The binder covers a patch of strands and loops on its target, a Cupin 2 conserved barrel domain protein. It is an antibody Fv: in the starting design, CDR-H2 lies against the strands, while CDR-H3 and the VL loops mainly meet the neighbouring loops.

Target sequence: MFYKGEDEGYRQPLAGISQKTLVYGKESLLTEFRLSRGSHLPQHSHPQEQTGYMVSGRMLLSIGSEEFEAERGDSWCIPGGVEHGALILEDSVAVEIFSPIRTDYIP

Starting design: VH: EVQLVQSGAEVKKPGSSVKVSCKASGYTFTGNGMHWVRQAPGQGLEWIGEILILFNYVKYNQKFKDRATLTVDKSTSTAYMELSSLRSEDTAVYYCARDEGDIGEYYIAVWGQGTLVTVSS VL: DIQMTQSPSSVSASVGDRVTITCKASQSINEFLAWYQQKPGKSPKLLIYKTSTLHSGVPSRFSDSGSGTDFTLTISSLQPEDFATYFCQQLGDDPYTFGGGTKVEIK

The predicted pose of the binder on its target:
């Protein structure tokens, strides 16, 4: 299944954080985050494994007890159940895959 | 079970400083941000700032950034707000408050009991 | 800074009345508005966040509506325990400013 890129269909679950589920199948869900400078994602966890890729920008990413500065080209894997959060240092775009799918992200 | 317990009331002279403590219990201290808010007698609420404990990063209301300092002691799960160069208009109840939630459910629901700071000569 | 203009400053009403409180933001805050109840000598209690989401344990007689700049809190049938001062807070952009408050008095 192929989907065309569009600027419509983003929701804003937090101030400065826009999110759109781009595509999903039986086993995985791909989402894009558009992240404004100065925003943050509170520390949280979920059962789904989360892999991500930094399309542009810069953020601090906390995974478990470790902290990383993510920028264009960087990637990460957050195992299911691991606490994580982010502080957005520059306007950023990241894509993330969840497996199993996050049913709360299905549009 | 989640609790924020603040230090007791203080009486201060103009020009001095005050440091209010806020001890957290019942949750993982570093996972949430801590906000500080004040309320002058008979007045509304005023946001002072927030410390993102996870990143040791402070957002200040510009009005206070030259006089307020937000810190934490992770070993005792305690947040601090220090306000210097006190004036009579700084007389207020000072609250700590914890944010919570994640993507789609961010809110500020857990508040300390408040600390009255009285500034008089 | 985003100014929050709250009205009325006070209202006197009877048990069973419908009470409406408004907040107006000086610029768009999208849906990032919270409402608090505060009783004398007590810290604020969260009622509603992200405009339309009722915090756990809050009675359904409390509701709100709006987006962007204009927001309304409604108490559909006022109860004796609703005597309090009510504040809005915007969480769209720091500093996270509050409205001036509305004191609700029960006749």
């Amino acid at each position: 299944m192929f989907y065309k890129g569009e600027d419509e269909g983003y929701r804003q679950p937090l101030a400065g954080i826009s999110q759109k589920t781009l595509v999903y199948g039986k086993e995985s869900l791909l989402t894009e985050f558009r992240l404004s400078r100065g925003s943050h994602l509170p520390q949280h966890s979920h059962p789904q494994e989360q892999t991500g890729y930094m399309v542009s920008g810069r953020m601090l990413l906390s995974i478990g007890s470790e902290e990383f500065e993510a920028e264009r080209g960087d990637s990460w894997c957050i195992p299911g159940g691991v606490e994580h959060g982010a502080l957005i240092l520059e306007d950023s775009v990241a894509v993330e895959i969840f497996s199993p799918i996050r049913t709360d992200y299905i549009p | 079970e989640v609790q924020l317990v603040q230090s007791g009331a203080e009486v201060k002279k103009p020009g001095s400083s005050v440091k209010v403590s806020c001890k957290a219990s019942g949750y993982t201290f570093t996972g949430n941000g801590m906000h500080w808010v004040r309320q002058a007698p008979g007045q509304g609420l005023e946001w002072i700032g927030e410390i993102l404990i996870l990143f040791n990063y402070v957002k200040y209301n510009q009005k206070f950034k030259d006089r307020a300092t937000l810190t934490v002691d992770k070993s005792t799960s305690t947040a601090y707000m220090e306000l210097s160069s006190l004036r009579s208009e700084d007389t207020a109840v000072y609250y700590c408050a914890r944010d919570e939630g994640d993507i789609g459910e961010y809110y500020i629901a857990v508040w300390g009991q408040g600390t009255l700071v009285t500034v008089s000569s | 800074d985003i100014q929050m203009t709250q009205s009325p400053s006070s209202v006197s009403a009877s048990v069973g009345d419908r009470v409406t409180i408004t907040c107006k933001a000086s610029q768009s805050i999208n849906e990032f508005l919270a409402w608090y109840q505060q009783k004398p000598g007590k810290s604020p209690k969260l009622l509603i966040y992200k405009t339309s989401t009722l915090h756990s344990g809050v009675p359904s007689r409390f509701s709100d509506s709006g987006s962007g700049t204009d927001f309304t809190l409604t108490i559909s049938s006022l109860q004796p325990e609703d005597f309090a001062t009510y504040f809005c807070q915007q969480l769209g952009d720091d500093p996270y400013t509050f409205g001036g408050g509305t004191k609700v008095e029960i006749k």

Nothing here has been assayed; all structures and effects on binding are a model's predictions. Residues are numbered sequentially along each chain, rather than by an antibody scheme. Each design makes one substitution in the current lead, the best design up to that point.

## Design 1: VH L54H

Problem: What happens when histidine replaces VH Leu54 in CDR-H2?

Solution: Predicted affinity is about the same, so the starting design remains the current lead. Histidine rests against target Gln43 and Ser62, just as leucine does. Both partners are polar, which may be why a more polar side chain of similar size serves equally well.

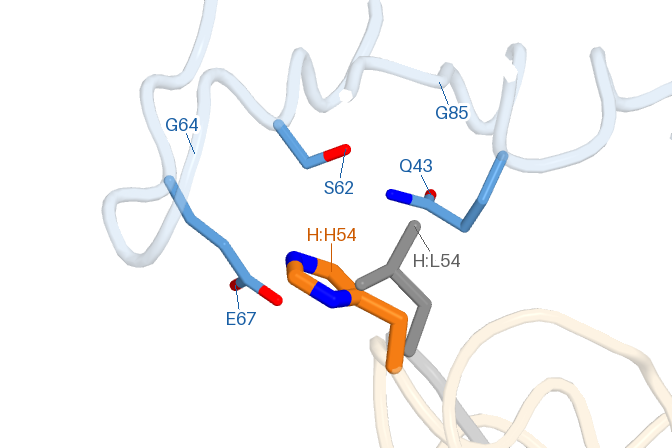
VH L54H near target Gln43, Ser62 and Glu67, with the old side chain in gray, the new one in orange and target residues in blue. Throughout, dashed lines are the polar contacts of just the one model drawn; the discussion ignores those that don't recur across predictions.

## Design 2: VH E105S

Problem: How does the binder fare with a small, neutral serine in place of VH Glu105 in CDR-H3?

Solution: It ranks better and becomes the current lead. Glutamate has no stable contact with the target, and serine only grazes target Pro13 and Leu14. So light a touch hardly explains the gain, which may instead come from removing a charge that has no partner on the target.

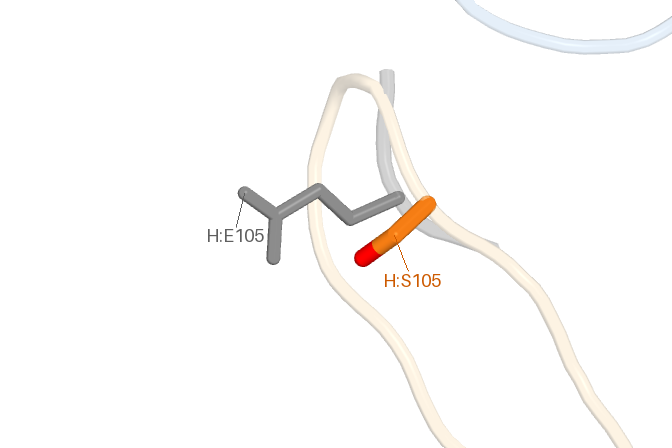
VH E105S, with no target residue close enough to be drawn.

## Design 3: VL T51A

Problem: Does trimming VL Thr51 in CDR-L2 to alanine make a difference?

Solution: The ranking holds steady, and threonine stays. Neither residue makes lasting contact with the target, so the lost hydroxyl and methyl groups probably contribute little to the interface.

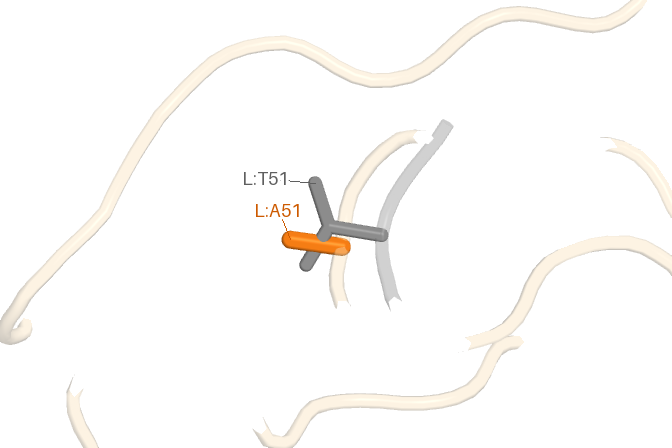
VL T51A, with no target residue within drawing distance.

## Design 4: VH Y57W

Problem: What follows from exchanging VH Tyr57 in CDR-H2 for the larger aromatic tryptophan?

Solution: Predicted affinity is far lower, and tyrosine is kept. Either ring lies against target Leu87, but with tryptophan present, nearby VH Phe55 loses its contact with target Gly85. The double ring may disturb how CDR-H2 sits on the strands, although the contact changes look small for so large a drop.

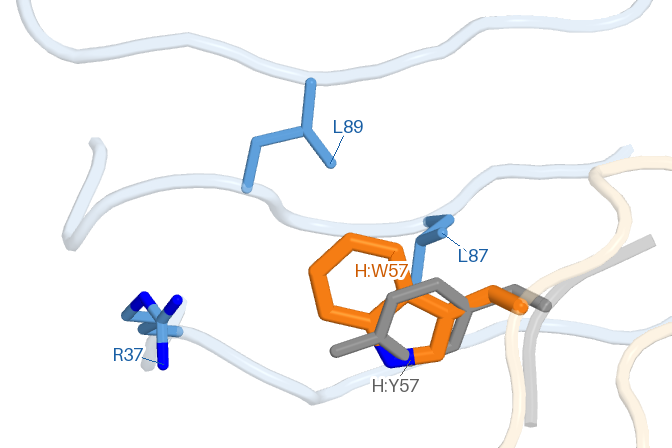
VH Y57W beside target Arg37, Leu87 and Leu89.

## Design 5: VH L54G

Problem: What if VH Leu54 becomes glycine, with no side chain at all?

Solution: The modelled interaction gets weaker, so leucine stays. Packing against target Gln43 and Ser62 gives way to a faint touch on target Glu67, and VH Phe55 loses target Gly85. New hydrogen bonds, from VH Gly31 to the target Gln43 backbone and from VH Glu50 and Asp99 to target His40, do not compensate. Since histidine is tolerated, this position seems to need bulk more than a particular chemistry.

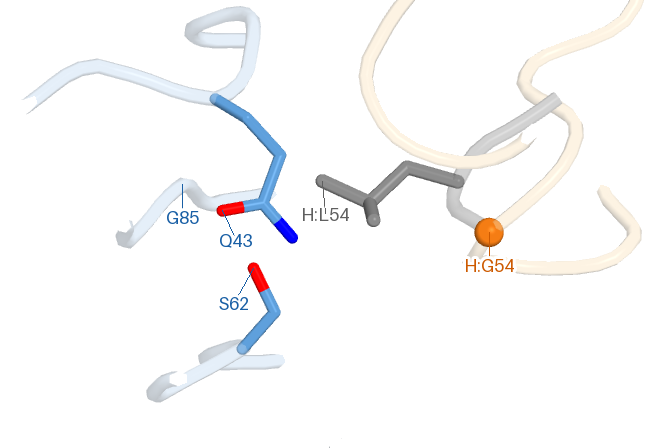
VH L54G with target Gln43, Ser62 and Gly85.

## Design 6: VL F32P

Problem: How does proline compare with VL Phe32 in CDR-L1?

Solution: This design ranks far worse and is dropped. Phenylalanine lies along target Gln12, Pro13, Leu14 and Ala15, of which proline reaches only Pro13. Hydrogen bonds from VL Asn30 to target Gln12 and from VL Lys50 to the target Pro13 backbone also disappear.

VH gains hydrogen bonds to target Gln43 and His40, plus a salt bridge from VH Asp102 to target Arg102, without rescuing the design. The aromatic ring probably anchors VL on the target loop, and proline's constrained backbone may add to the damage.

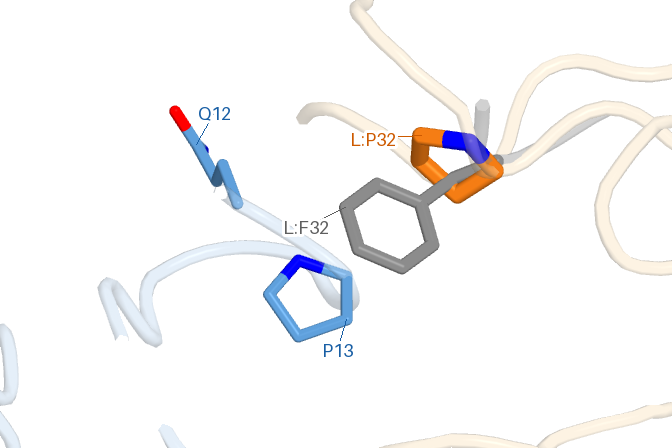
VL F32P near target Gln12 and Pro13, with the old binder laid onto the new pose.

## Design 7: VH G104E

Problem: What is the effect of a negatively charged glutamate at VH Gly104 in CDR-H3?

Solution: Predicted affinity is far higher, making this the current lead. Glycine only brushes target Pro13 and Leu14, whereas glutamate forms a salt bridge with target Arg11. That pairing appears to outweigh the possible costs: the like charge of target Asp104 is close by, VH Ile103 loses contact with target Pro13, and VH Tyr106 no longer rests on target Pro42.

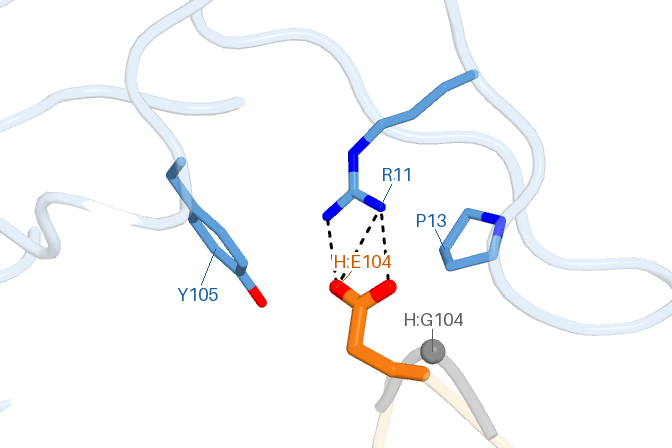
VH G104E among target Arg11, Pro13 and Tyr105.

## Design 8: VL G92N

Problem: Does the ranking move when VL Gly92 in CDR-L3 becomes asparagine?

Solution: It stays about level, and glycine is retained. Both residues merely skim target Ala15. The added amide finds no hydrogen bond with the target, which may explain why it brings no benefit.

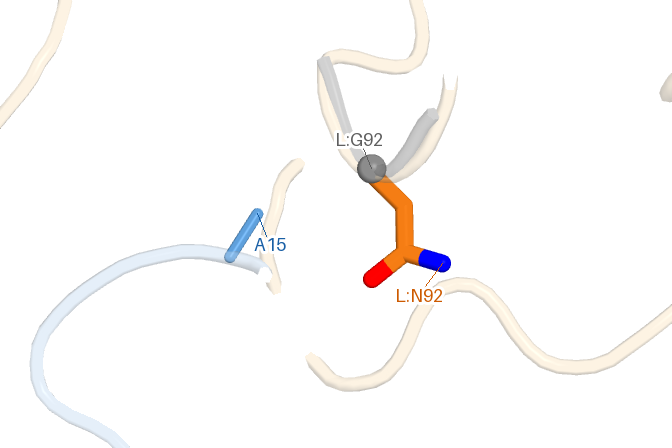
VL G92N next to target Ala15.

## Design 9: VH G31K

Problem: What does a long, positively charged lysine do in place of VH Gly31 in CDR-H1?

Solution: The modelled interaction is about as strong as before, so the current lead stands. Lysine turns a glancing touch on target Gln43 into fuller packing, but forms no salt bridge. The cost of ordering its flexible side chain may cancel that modest gain.

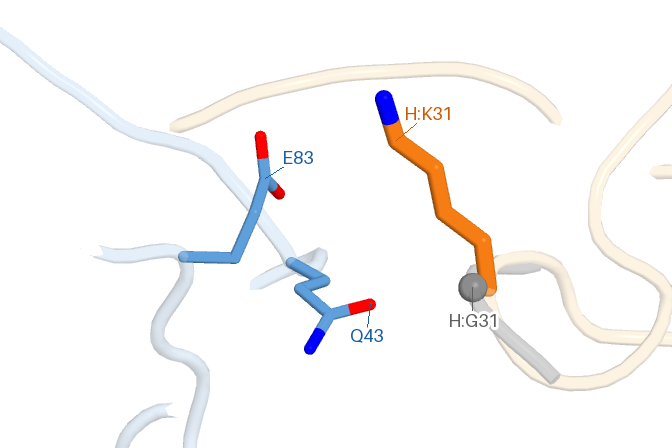
VH G31K with target Gln43 and Glu83.

## Design 10: VL L91W

Problem: How does the interface respond to tryptophan at VL Leu91 in CDR-L3?

Solution: Predicted affinity is lower, and leucine remains. Like leucine, tryptophan scarcely reaches target Ala15. Elsewhere, VH Tyr106 gains a hydrogen bond to target His40 and packing against target Pro42, so the contacts do not explain the loss. One possibility is that the large ring crowds the binder's own loops.

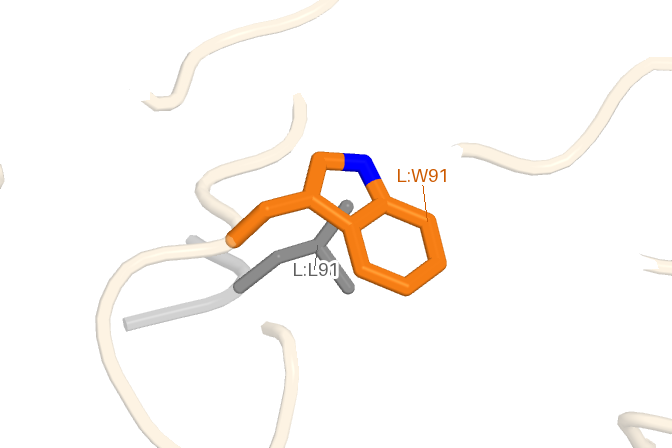
VL L91W, with no target residue near enough to show.

## Design 11: VL N30L

Problem: What comes of swapping polar VL Asn30 in CDR-L1 for nonpolar leucine?

Solution: The design ranks about the same and is not carried forward. Asparagine hydrogen bonds to target Gln12, while leucine leans against that same residue. The two kinds of contact appear to be worth roughly the same here.

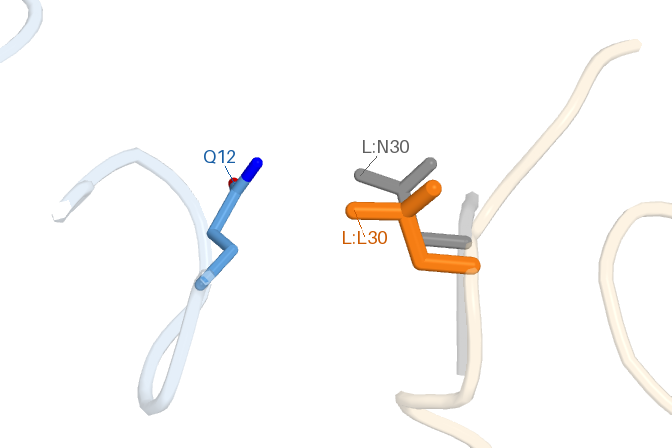
VL N30L beside target Gln12.

## Design 12: VH S105Y

Problem: Does it matter if VH Ser105 in CDR-H3 grows into a tyrosine?

Solution: Predicted affinity is essentially unchanged, and serine stays. Serine lightly touches target Leu14 and Pro42; tyrosine grazes only Leu14. The ring apparently finds no surface to settle on.

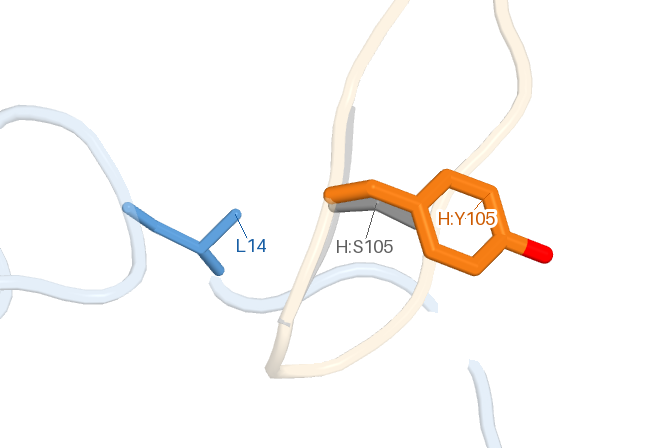
VH S105Y near target Leu14.

## Design 13: VH I103D

Problem: What happens when hydrophobic VH Ile103 in CDR-H3 gives way to aspartate?

Solution: The modelled interaction gets stronger, and this design takes over as the current lead. Isoleucine sits against target Phe33 and Leu41. Aspartate gives up those contacts to lie against target His44 and form a salt bridge with target Arg102. This spot offers both greasy and charged partners, and pairing with the charge seems to be worth more.

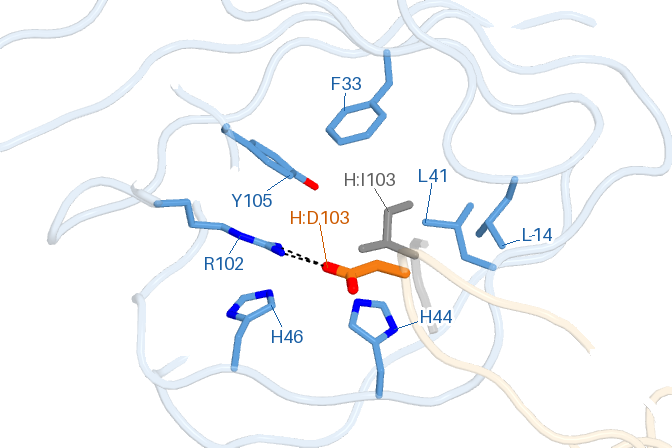
VH I103D among target residues including Phe33, Leu41, His44 and Arg102.

## Design 14: VL E31T

Problem: How does neutral threonine compare with acidic VL Glu31 in CDR-L1?

Solution: The two rank about equally, so glutamate is kept. Its marginal contact with target Gln12 vanishes with the shorter threonine, suggesting that the contact contributes little.

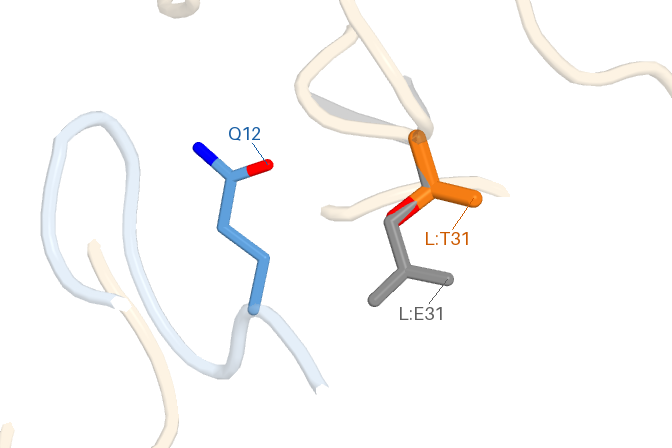
VL E31T with target Gln12.

## Design 15: VL E31L

Problem: And what if VL Glu31 becomes a hydrophobic leucine?

Solution: Predicted affinity again holds level, leaving the current lead in place. Leucine also loses the faint touch on target Gln12 and makes no steady contact of its own. Acidic, polar and nonpolar residues all fare alike, as expected at the rim of an interface.

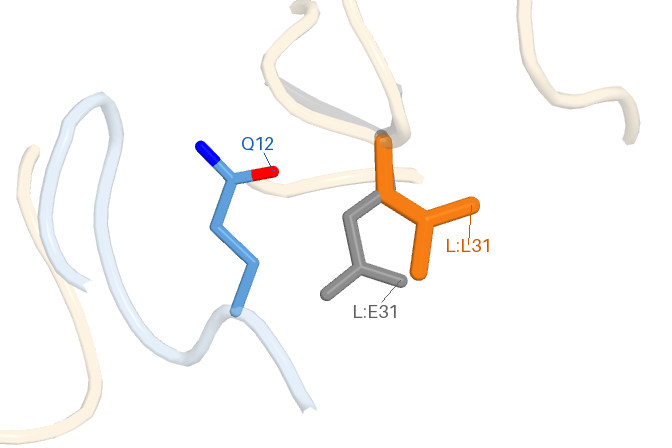
VL E31L near target Gln12.

## Design 16: VH G101L

Problem: What is the result of putting leucine at VH Gly101 in CDR-H3?

Solution: The design ranks worse, and glycine stays. Where glycine just skims target Pro42 and Gln43, leucine nestles against target Leu14, Leu41, Pro42 and His44. VH also gains hydrogen bonds to target Gln43 and His40, and packing against target Gly85.

However, VH Asp102 and Asp103 both lose contact with target His44, and the salt bridge from VH Asp103 to target Arg102 breaks. Leucine seems to win its space by displacing more valuable neighbours.

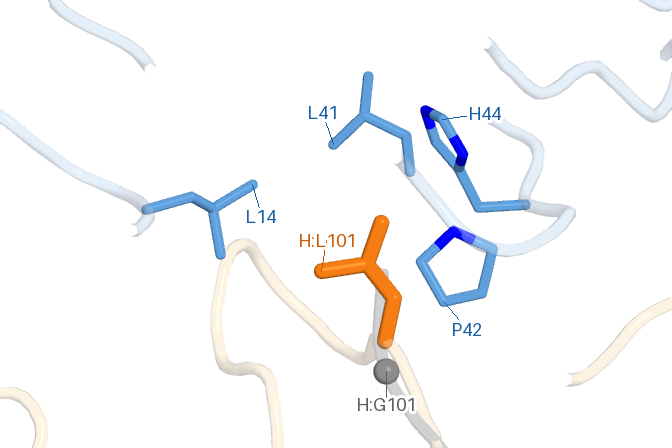
VH G101L with target Leu14, Leu41, Pro42 and His44.

## Design 17: VH S105V

Problem: How does branched, nonpolar valine fare in place of VH Ser105?

Solution: The modelled interaction hardly changes, and serine is retained. Both residues brush target Leu14 and Pro42. Serine, tyrosine and valine rank alike, which supports the idea that the earlier gain at this position comes from removing glutamate.

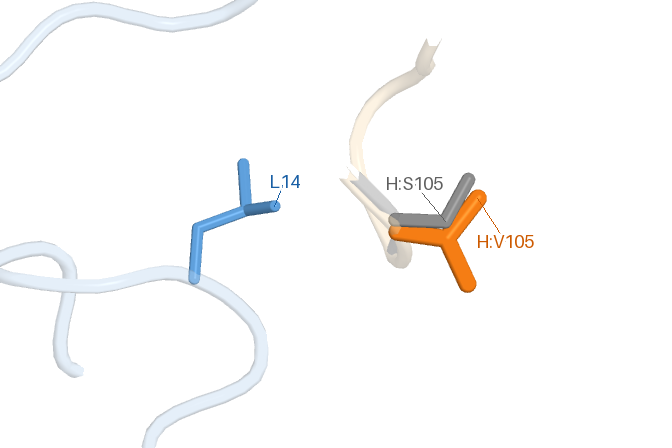
VH S105V beside target Leu14.

## Design 18: VH G31N

Problem: What does asparagine do at VH Gly31 in CDR-H1?

Solution: Predicted affinity is about the same, so the substitution is not adopted. Asparagine, like glycine, only just reaches target Gln43, and VH Leu54 loses its contact with target Ser62. Together with the lysine result, this suggests a tolerant position.

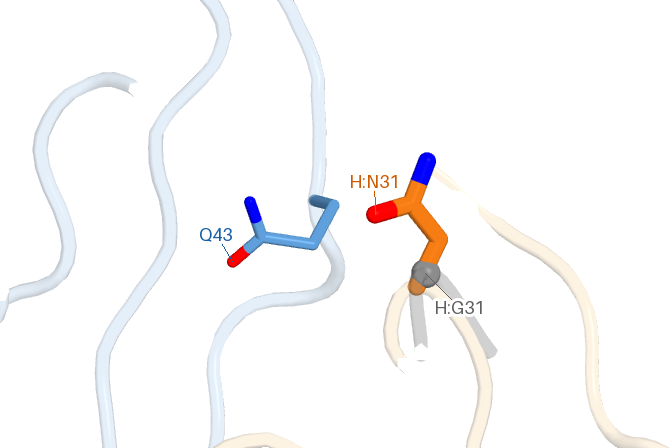
VH G31N next to target Gln43.

## The final design

The best design overall is Design 13, which combines VH E105S, G104E and I103D, all in CDR-H3. It ranks far better than the starting design, and its interface is predicted with confidence.

Final sequence: VH: EVQLVQSGAEVKKPGSSVKVSCKASGYTFTGNGMHWVRQAPGQGLEWIGEILILFNYVKYNQKFKDRATLTVDKSTSTAYMELSSLRSEDTAVYYCARDEGDDESYYIAVWGQGTLVTVSS VL: DIQMTQSPSSVSASVGDRVTITCKASQSINEFLAWYQQKPGKSPKLLIYKTSTLHSGVPSRFSDSGSGTDFTLTISSLQPEDFATYFCQQLGDDPYTFGGGTKVEIK

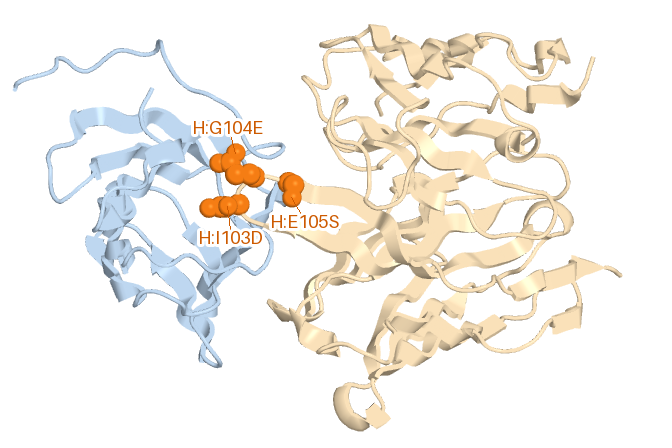
The whole final complex, with the target in pale blue, the binder in pale orange and side chains that differ from the start as orange spheres.

## What this target wants from a binder

The predictions favor acidic CDR-H3 residues placed where they can reach a target arginine: VH Glu104 pairs with target Arg11, and VH Asp103 with target Arg102. Placement appears to matter more than net charge, because next door, at VH position 105, serine is preferred to glutamate, and neutral tyrosine or valine does about as well.

They also favor keeping the packing on either side. VL Phe32 supplies an aromatic ring for the target loop from Gln12 to Ala15. On the strands, VH Tyr57 rests on target Leu87, and VH position 54 needs a side chain with some bulk, such as leucine or histidine. VH Phe55 covers much of that strand surface, though no substitution tests it. VH position 31 and VL positions 30, 31, 51 and 92 accept the substitutions tried without benefit.

The changes to avoid, according to the predictions, are proline at VL 32, glycine at VH 54, tryptophan at VH 57 or VL 91, and leucine in place of VH Gly101. Extra contact is a poor guide on this surface, especially when it comes at the expense of an existing salt bridge or aromatic anchor.